Substitutions in an antibody Fv against a bacterial nucleotidyltransferase family protein

The target is a nucleotidyltransferase family protein from bacteria: MNLMKILQNKKEEILSIAQSHGAISLRLFGSLARGDDHPESDIDFLVEMEPGRSLLDLIAMKHEIEDLIHKKVDVLTEQALSPYIRKDVLRDSIAL

The starting Fv, with each chain numbered sequentially: VH: EVKLVESEGGLVQPGSSMKFSCTASGFRFKVRDMAWVRQVPGKGLEWVANIGGLSGGTDYLDSLKSRFIISRDNAKNILYLQMSSLKSEDTATYYCARLSVSGAFEYWGQGTTLTVSS VL: DIVMTQSQKFMSTSVGDRVSVTCKASQNIDDDLAWYQQKPGQSPKALIYSASERFSGVPDRFTGSGSGTDFTLTINNVQSEDLAYFCQQSYDDQLTFGGGTKLEIK

Backbone model:
């Protein structure tokens, strides 16, 4: 099963998990967002977090989504992106 | 720790109805697909039904879909199996299970025994 | 329905051995296969999903292989106790299990 199909099948569950850990929005970026992913690609999420959330919320979100879909996941905020790539990532990101 | 605890089993007569419950803890129940699997004495395992987390969509073993109803209460973290028109061949240990996206049963309760005796 | 056949119902072995448990599907199921272990008096425990992927916490002495119709669970360094192993397909909407293979430890 390809990565985008997995995400589409579990979209509501992924969004519910993210929301429970304080996510205001959740977007895809990286190879999956560009359409050049392969079966072993990580799934990269860009998240906007409500105020007062910590790195522990991101770690919990990552682990819970990985446990749900059995695929490696990275979860980053805009602030965690390198300044050198931030504009490109934001431009190319797609809504889940 | 993921924990699944089935309600107490029983001995019933053919034609009776019975309802099992399964209380889940240690994970976010409402986002996980859940299932019932049974083990007939001296035989292998048989899948009974599954139910989607947020979708609530159900699938059944074709031979059981007229008599068995799977349901869930996401507010209470309880999975149910309603069984009607019970037959002797429904005698089995019934397991509550968490279903993975790959279609595997990744966590199992300790099981509860239904005996349907004539 | 897709019939899952485990042709060896019983297998004799010794602690420390390498054992291979086989499972055959009546049609192609790609890699949509799981393996379970069941100890006497206990519920099943998931070992392998997607034919070859170990669930978290499963020791690497358990190795799944195969695709299509022929699948193998290889158990290195067999441990003491009577154990049963079941395969299960998830290719279609009627999930089915193999009949099981019981290891008899000498």
């Amino acid at each position: 099963m390809n990565l985008m199909k997995i995400l589409q099948n579990k979209k509501e569950e992924i969004l519910s998990i993210a929301q429970s850990h304080g996510a205001i929005s959740l977007r895809l970026f990286g190879s999956l967002a560009r359409g050049d992913d392969h079966p072993e690609s990580d799934i990269d999420f860009l998240v906007e977090m409500e105020p007062g959330r910590s790195l522990l919320d991101l770690i919990a979100m990552k682990h819970e989504i990985e446990d749900l879909i059995h695929k490696k996941v990275d979860v980053l905020t805009e602030q965690a992106l390198s300044p050198y790539i931030r504009k490109d990532v934001l431009r190319d990101s797609i809504a889940l | 720790e993921v924990k699944l605890v089935e309600s107490e089993g029983g001995l019933v007569q053919p034609g009776s109805s019975m309802k099992f419950s399964c209380t889940a803890s240690g994970f976010r129940f409402k986002v996980r697909d859940m299932a019932w699997v049974r083990q007939v004495p001296g035989k292998g395992l048989e899948w009974v039904a599954n139910i989607g987390g947020l979708s609530g969509g159900t699938d059944y073993l074709d031979s059981l879909k007229s008599r068995f109803i799977i349901s869930r209460d996401n507010a209470k973290n309880i999975l149910y199996l309603q069984m009607s028109s019970l037959k002797s061949e429904d005698t089995a240990t019934y397991y509550c299970a968490r279903l993975s996206v790959s279609g595997a049963f990744e966590y199992w309760g300790q099981g509860t025994t239904l005996t349907v005796s004539s | 329905d897709i019939v899952m056949t485990q042709s060896q119902k019983f297998m004799s072995t010794s602690v420390g051995d390498r054992v291979s448990v086989t499972c055959k599907a009546s049609q192609n199921i790609d890699d949509d296969l799981a393996w379970y272990q069941q100890k006497p008096g206990q519920s099943p425990k998931a070992l392998i999903y997607s034919a070859s992927e170990r669930f978290s916490g499963v020791p690497d002495r358990f190795t799944g292989s195969g695709s299509g119709t022929d699948f193998t669970l290889t158990i290195n360094n067999v441990q003491s106790e009577d154990l049963a192993y079941f395969c299960q397909q998830s290719y279609d909407d009627q999930l089915t299990f193999g009949g099981g293979t019981k290891l008899e430890i000498k």

All structures and outcomes here are computed, and none has been measured experimentally.

1. The predicted outcome of VH E106→Q is a much less stable complex than the starting design forms. In the start, this CDR-H3 glutamate hydrogen bonds to target H70. Glutamine has nearly the same shape but no charge, so the histidine may need a carboxylate as its partner. That is an inference, because the mutant cannot be placed reliably on the target. The starting design remains the running best.

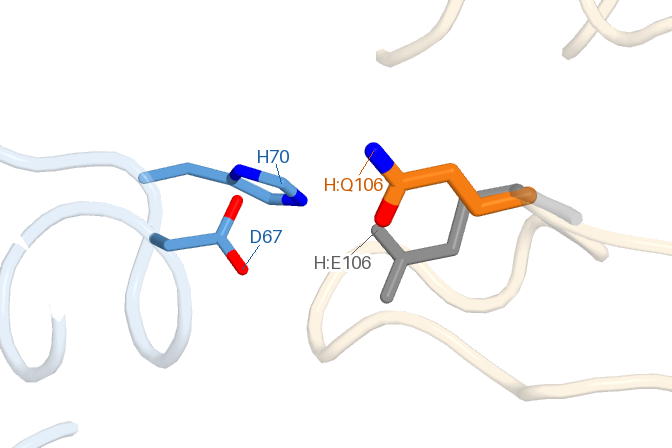
VH E106→Q beside target D67 and H70, with the old side chain in gray, the new one in orange and target residues in blue. Here and below, any dashes link polar atoms that lie close in one sampled model; some don't hold up in repeat predictions, and the text doesn't count them.

2. Probably, VH R28→E + VH K30→Y leaves the Fv binding far less tightly than the running best. VH R28, in CDR-H1, hydrogen bonds to target S20 and H21 and lies against target E64, forming a salt bridge. VH K30 only grazes target S16. The mutant has no dependable bound model. Putting an acid opposite target E64 is the obvious suspect, although the pair does not separate that effect from the tyrosine's. Neither substitution is kept.

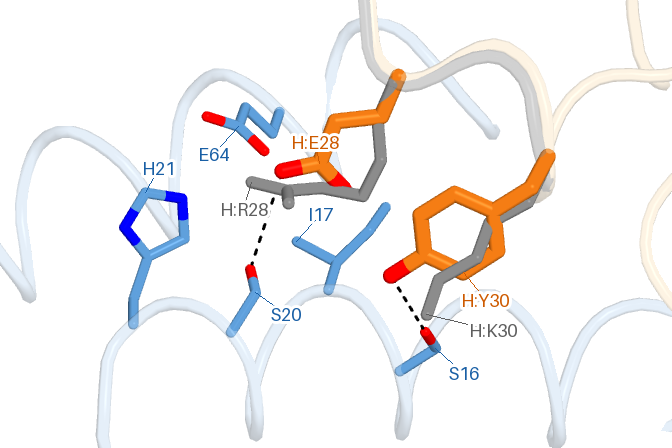
VH R28→E + VH K30→Y with target S16, I17, S20, H21 and E64.

3. Benchmarked against the running best, the VH R98→K + VH S100→I mutant ranks lower for predicted binding. Both positions are in CDR-H3, where VH R98 forms a salt bridge with target D67 and VH S100 just brushes target H70. Lysine keeps the charge but lacks arginine's reach and its ability to meet both carboxylate oxygens with paired hydrogen bonds. Isoleucine adds branched bulk near the histidine. Either could be responsible, and the mutant's placement is too uncertain to tell. Both are dropped.

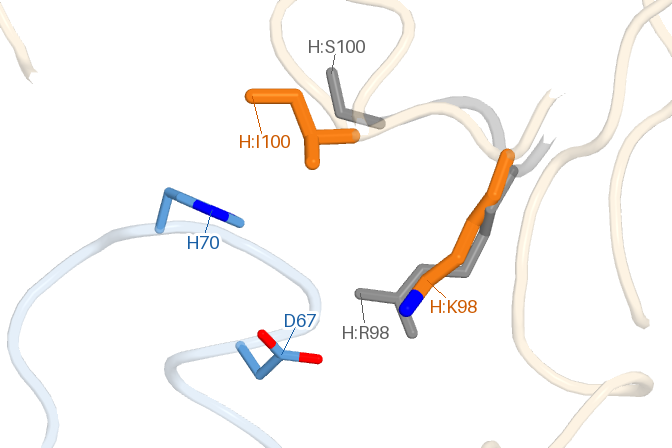
VH R98→K + VH S100→I with target D67 and H70.

4. Computed scoring of VL Y49→L places it below the running best. VL Y49 is a framework residue, yet it rests directly against target H70. Leucine is hydrophobic too, but it is shorter and has no flat ring to lay against an imidazole. Poorer packing is a plausible cause, though no trustworthy structure emerges to show it. The tyrosine stays.

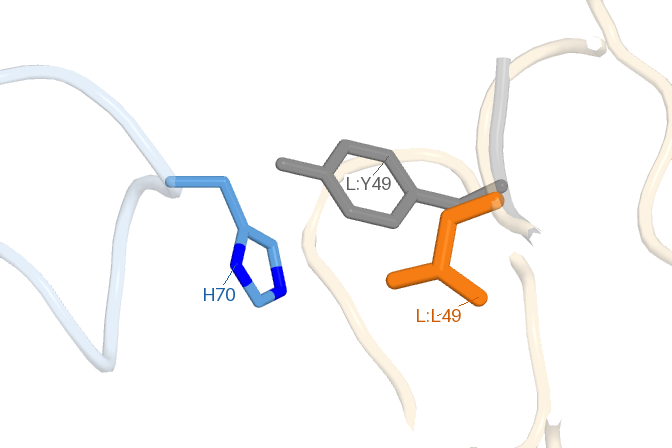
VL Y49→L near target H70, with the mutant laid onto the earlier design's pose.

5. Should the binder carry VH V101→A, its affinity is expected to fall sharply. This CDR-H3 valine sits against target K10 and I69, and both can offer nonpolar surface, since most of a lysine side chain is hydrocarbon. Alanine removes the valine's two methyl groups and presumably leaves that patch underfilled. The mutant settles into no clear binding mode and is discarded.

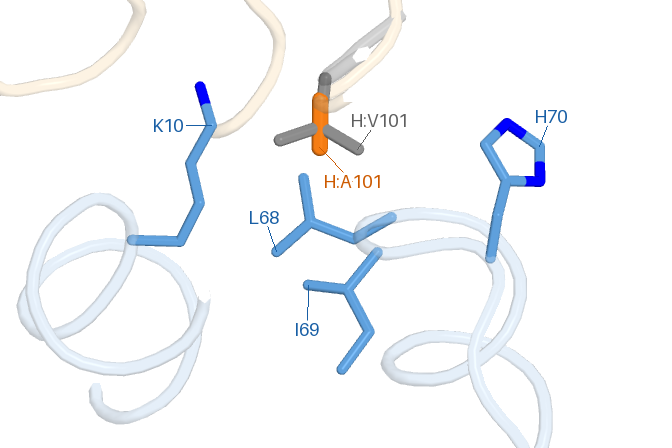
VH V101→A with target K10, L68, I69 and H70.

6. VH R32→D + VH R98→K is a probable impairment, and a large one. VH R32, in CDR-H1, forms a salt bridge with target D67, hydrogen bonds to its backbone and lies against target D67 and L68. The pair therefore alters both salt-bridge partners of target D67, turning one into a like charge. Repulsion would be unsurprising, but the bound geometry is unresolved and neither substitution is tested alone. The start is still the running best.

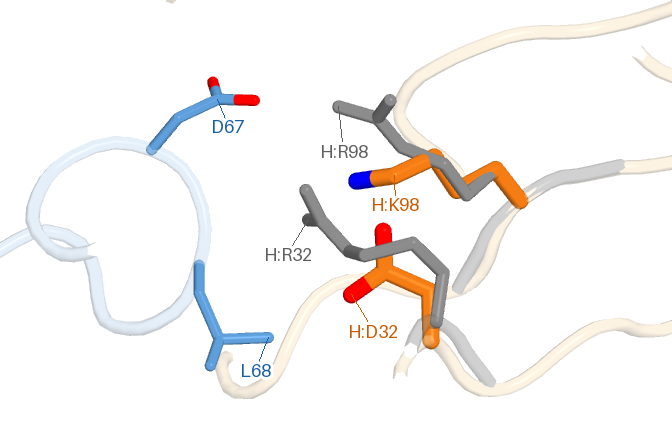
VH R32→D + VH R98→K near target D67 and L68, with the mutant laid onto the earlier design's pose.

7. The predicted outcome of VH R32→H is a more stable complex. Histidine keeps the packing against target D67 and L68 but gives up both the salt bridge and the backbone hydrogen bond. VH E106 also ends up near the like charge of target D67. The contacts alone do not explain a gain, though a compact ring may fit here with less strain than a long, flexible arginine. The position evidently does not need its salt bridge. VH R32→H is carried forward in the new running best.

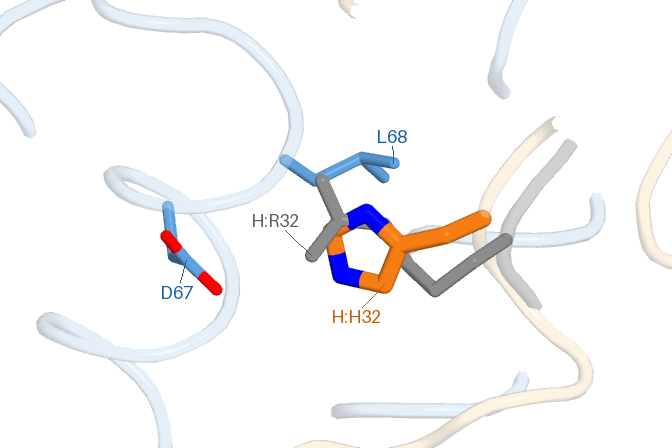
VH R32→H with target D67 and L68.

8. Probably, VH R28→E + VH V101→M leaves the Fv holding the target much less tightly. In the running best, VH R28 still bonds to target S20, H21 and E64, and VH V101 still meets target K10 and I69. Glutamate again reverses a complementary charge, while methionine puts a longer, floppier chain where a compact one fits. With no credible model of the complex, the loss cannot be divided between them, so this says little about methionine itself. The pair is dropped.

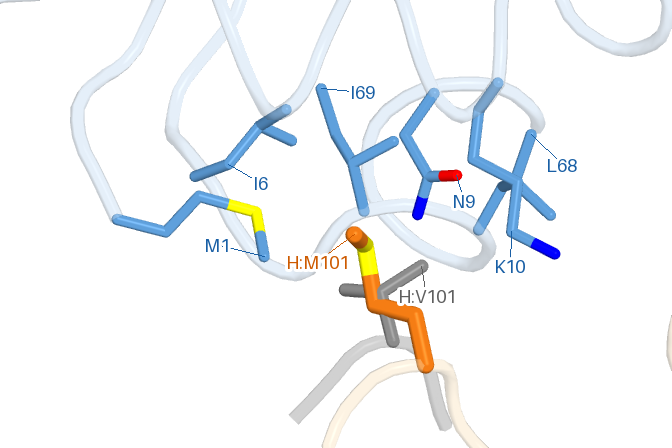
VH V101→M with target M1, I6, N9, K10, L68 and I69.

9. Against the running best, the VH R28→I + VH D33→Q mutant ranks lower for modelled binding. VH I28 still touches target E64, but it cannot supply the salt bridge or the hydrogen bonds to target S20 and H21. VH D33, also in CDR-H1, pairs with target K10, whereas glutamine finds no lasting partner. Farther off, VL Y49 and VL F55 both lose their packing against target H70. This suggests that the CDR-H1 charge pairs help seat the whole Fv, though their separate shares are unknown. Neither substitution is kept.

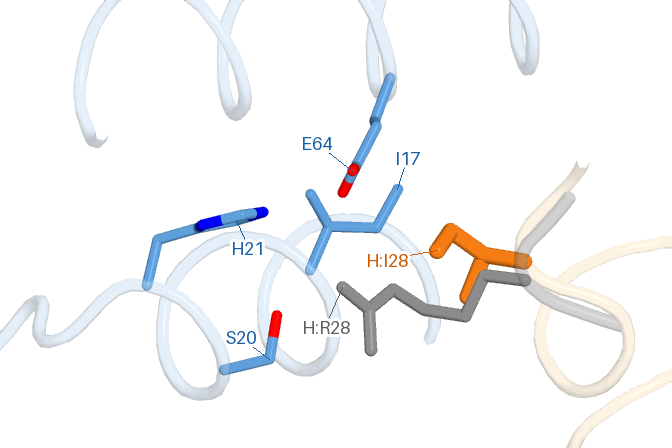
VH R28→I with target I17, S20, H21 and E64.

10. Scoring of VL Y49→L, now in the VH H32 background, puts its predicted binding far below the running best. The tyrosine lies against target H70 here as well, and the leucine mutant again has no well-defined position on the target. A loss in both backgrounds strengthens the inference that hydrophobicity alone cannot replace this ring. The running best is unchanged.

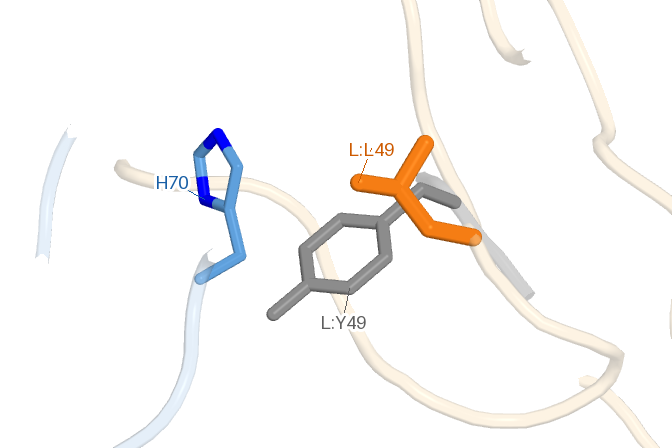
VL Y49→L beside target H70.

11. Should the binder carry VL Y49→S, its affinity is predicted to fall. Serine keeps a hydroxyl, but on a very short side chain, and it makes no persistent contact with the target. Neither a small polar residue nor an aliphatic one matches tyrosine, which points to the reach and flat face of the ring as the useful features next to target H70. VL Y49 is retained.

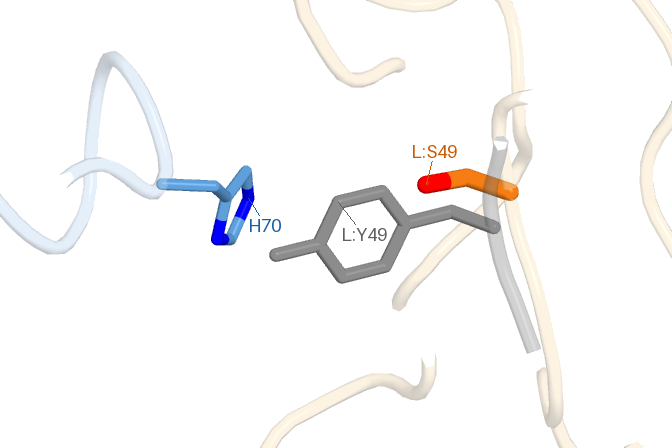
VL Y49→S beside target H70.

12. VH V101→S is a probable impairment, by a wide margin. Serine gains a hydrogen bond to the backbone of target I69, but the valine's packing against target K10 and I69 is gone. A new hydrogen bond often buys little, because both partners must give up bonds to water to form it. Together with the alanine result, this suggests that the site depends on nonpolar bulk. Valine stays.

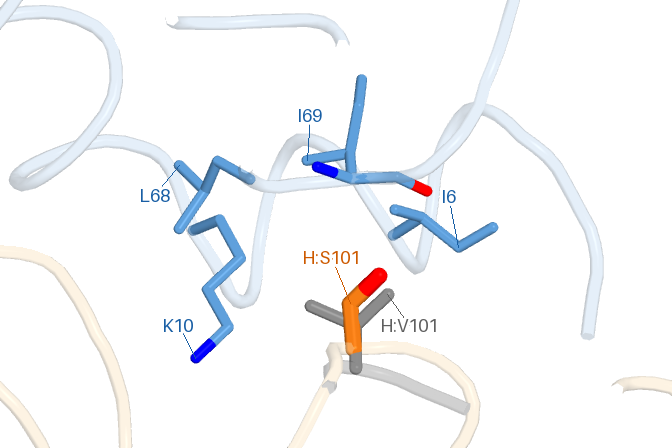
VH V101→S with target I6, K10, L68 and I69.

13. The computed outcome of VL F55→L is a more stable complex. This CDR-L2 phenylalanine lies against target H70, while leucine has no regular contact with the target. Elsewhere, VH E106 is no longer close to target D67. Easing that repulsion might help, but the same pairing appeared alongside an improvement in mutant 7, so the contacts give no firm explanation. VL F55→L joins VH R32→H in the running best.

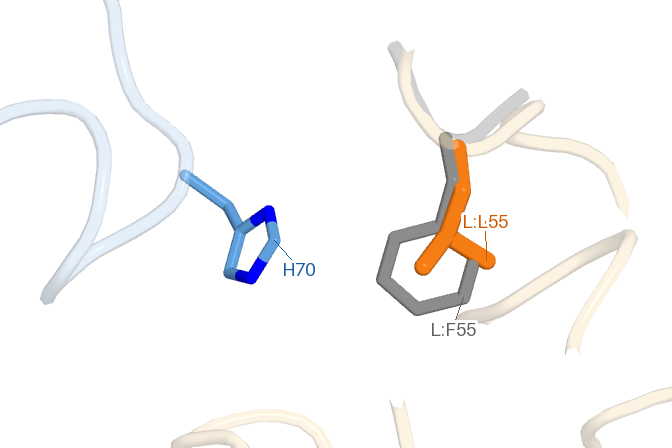
VL F55→L beside target H70.

14. Probably, VL E53→Y leaves the Fv binding about as tightly as the running best does. The CDR-L2 glutamate has no stable partner on the target, and tyrosine reaches out to hydrogen bond with target E40. The cost of ordering and desolvating those side chains may cancel whatever the bond provides. The substitution is not carried forward.

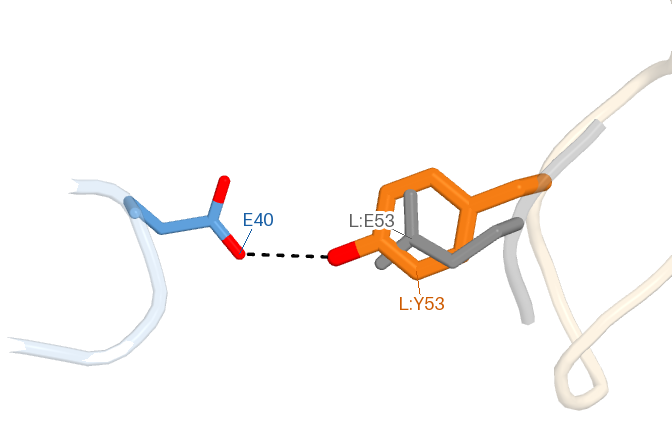
VL E53→Y with target E40.

15. Benchmarked against the running best, the VL L55→W + VL Q94→P mutant ranks higher for predicted binding. Tryptophan restores packing against target H70, with a broader ring than the original phenylalanine. VH E106 now also presses against that histidine, although it is again near target D67. VL position 94, in CDR-L3, has no sustained target contact as either glutamine or proline. Better enclosure of target H70 is an attractive explanation, but proline could act indirectly by stiffening its loop, so the credit belongs to the pair. Both enter the running best.

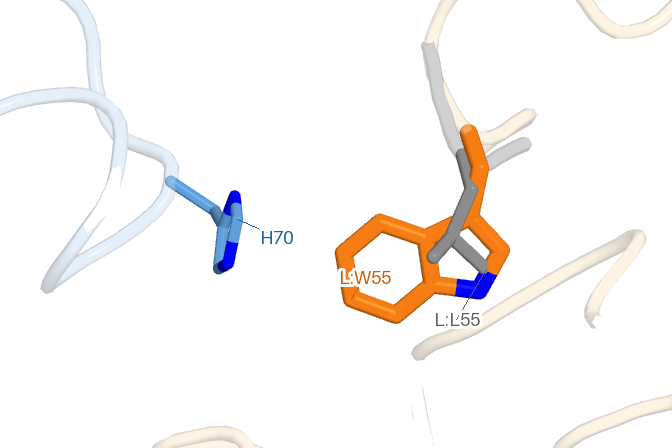
VL L55→W beside target H70.

16. Computed scoring of VH R98→Y places it far below the running best. The salt bridge to target D67 gives way to a glancing touch. VH H32 also loses its packing against target D67, and VH V101 loses its contact with target K10. VH R28 gains packing against target E64 and VH E106 moves clear of target D67, but these changes do not compensate. The arginine seems both to balance the target's aspartate and to hold neighbouring contacts in place, and it stays.

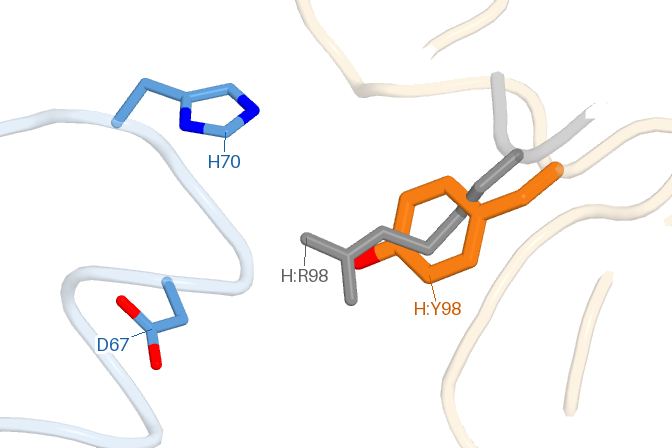
VH R98→Y with target D67 and H70.

17. Should the binder carry VH G53→K + VH E106→Q, its affinity is expected to drop steeply. VH G53, in CDR-H2, makes no consistent target contact, and lysine adds bulk and charge where there was no side chain. VH E106 both hydrogen bonds to and lies against target H70. Neutralizing it might look like a way to relieve repulsion from target D67, but that substitution alone fared very poorly in mutant 1. It may account for this loss too, although the mutant cannot be positioned with confidence and the lysine's share is unknown. Neither is kept.

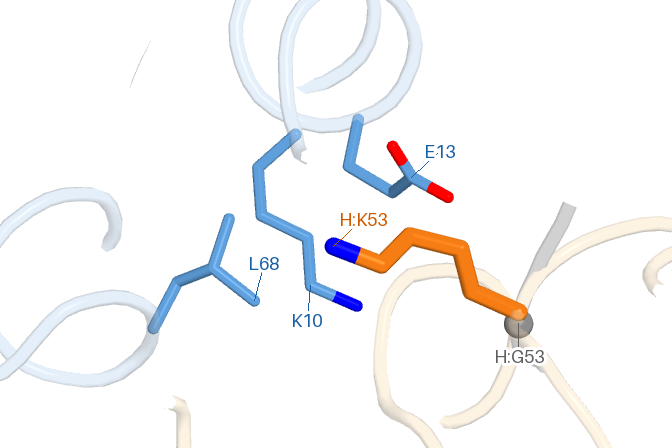
VH G53→K near target K10, E13 and L68, with the mutant laid onto the earlier design's pose.

The best design overall is mutant 15, which differs from the start by VH R32→H + VL F55→W + VL Q94→P. It ranks far above the start for predicted binding, and its interface is modelled with confidence.

Its sequence is: VH: EVKLVESEGGLVQPGSSMKFSCTASGFRFKVHDMAWVRQVPGKGLEWVANIGGLSGGTDYLDSLKSRFIISRDNAKNILYLQMSSLKSEDTATYYCARLSVSGAFEYWGQGTTLTVSS VL: DIVMTQSQKFMSTSVGDRVSVTCKASQNIDDDLAWYQQKPGQSPKALIYSASERWSGVPDRFTGSGSGTDFTLTINNVQSEDLAYFCQQSYDDPLTFGGGTKLEIK

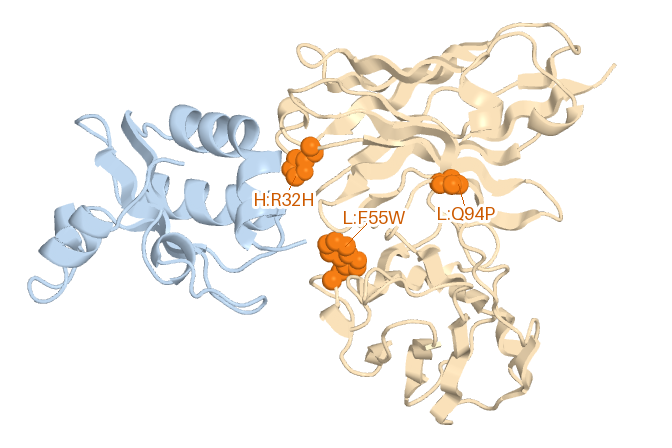
The whole final complex, with the target in pale blue, the binder in pale orange and the side chains that differ from the start as orange spheres.

The predictions favor a binder that grips the target's helical residues E64, D67, L68 and I69, along with the loop residue H70 just beyond them. Three charge pairs persist from the start: VH R28 with target E64, VH R98 with target D67, and VH D33 with target K10. VH R28 also hydrogen bonds to target S20. The case for VH R98 is the most direct, since the other two are only changed in combination. At VH 32, a histidine lying against target D67 and L68 is preferred to a second arginine on that aspartate.

Around target H70, the favored set is glutamate at VH 106, tyrosine at VL 49 and tryptophan at VL 55, the last tested only with proline at VL 94. VL 55 does not strictly need a ring, since leucine outranks phenylalanine. Against target K10 and I69, VH 101 does best with the nonpolar bulk of valine. VH V31 covers target E13 and I17, and VH L54 covers target E12 and E13, but neither is varied, so their preferences are unknown.

The predictions argue against putting acids opposite target E64 or D67, neutralizing VH E106, shrinking VH V101 or removing the ring at VL 49. They also favor keeping existing packing over trading it for a new hydrogen bond.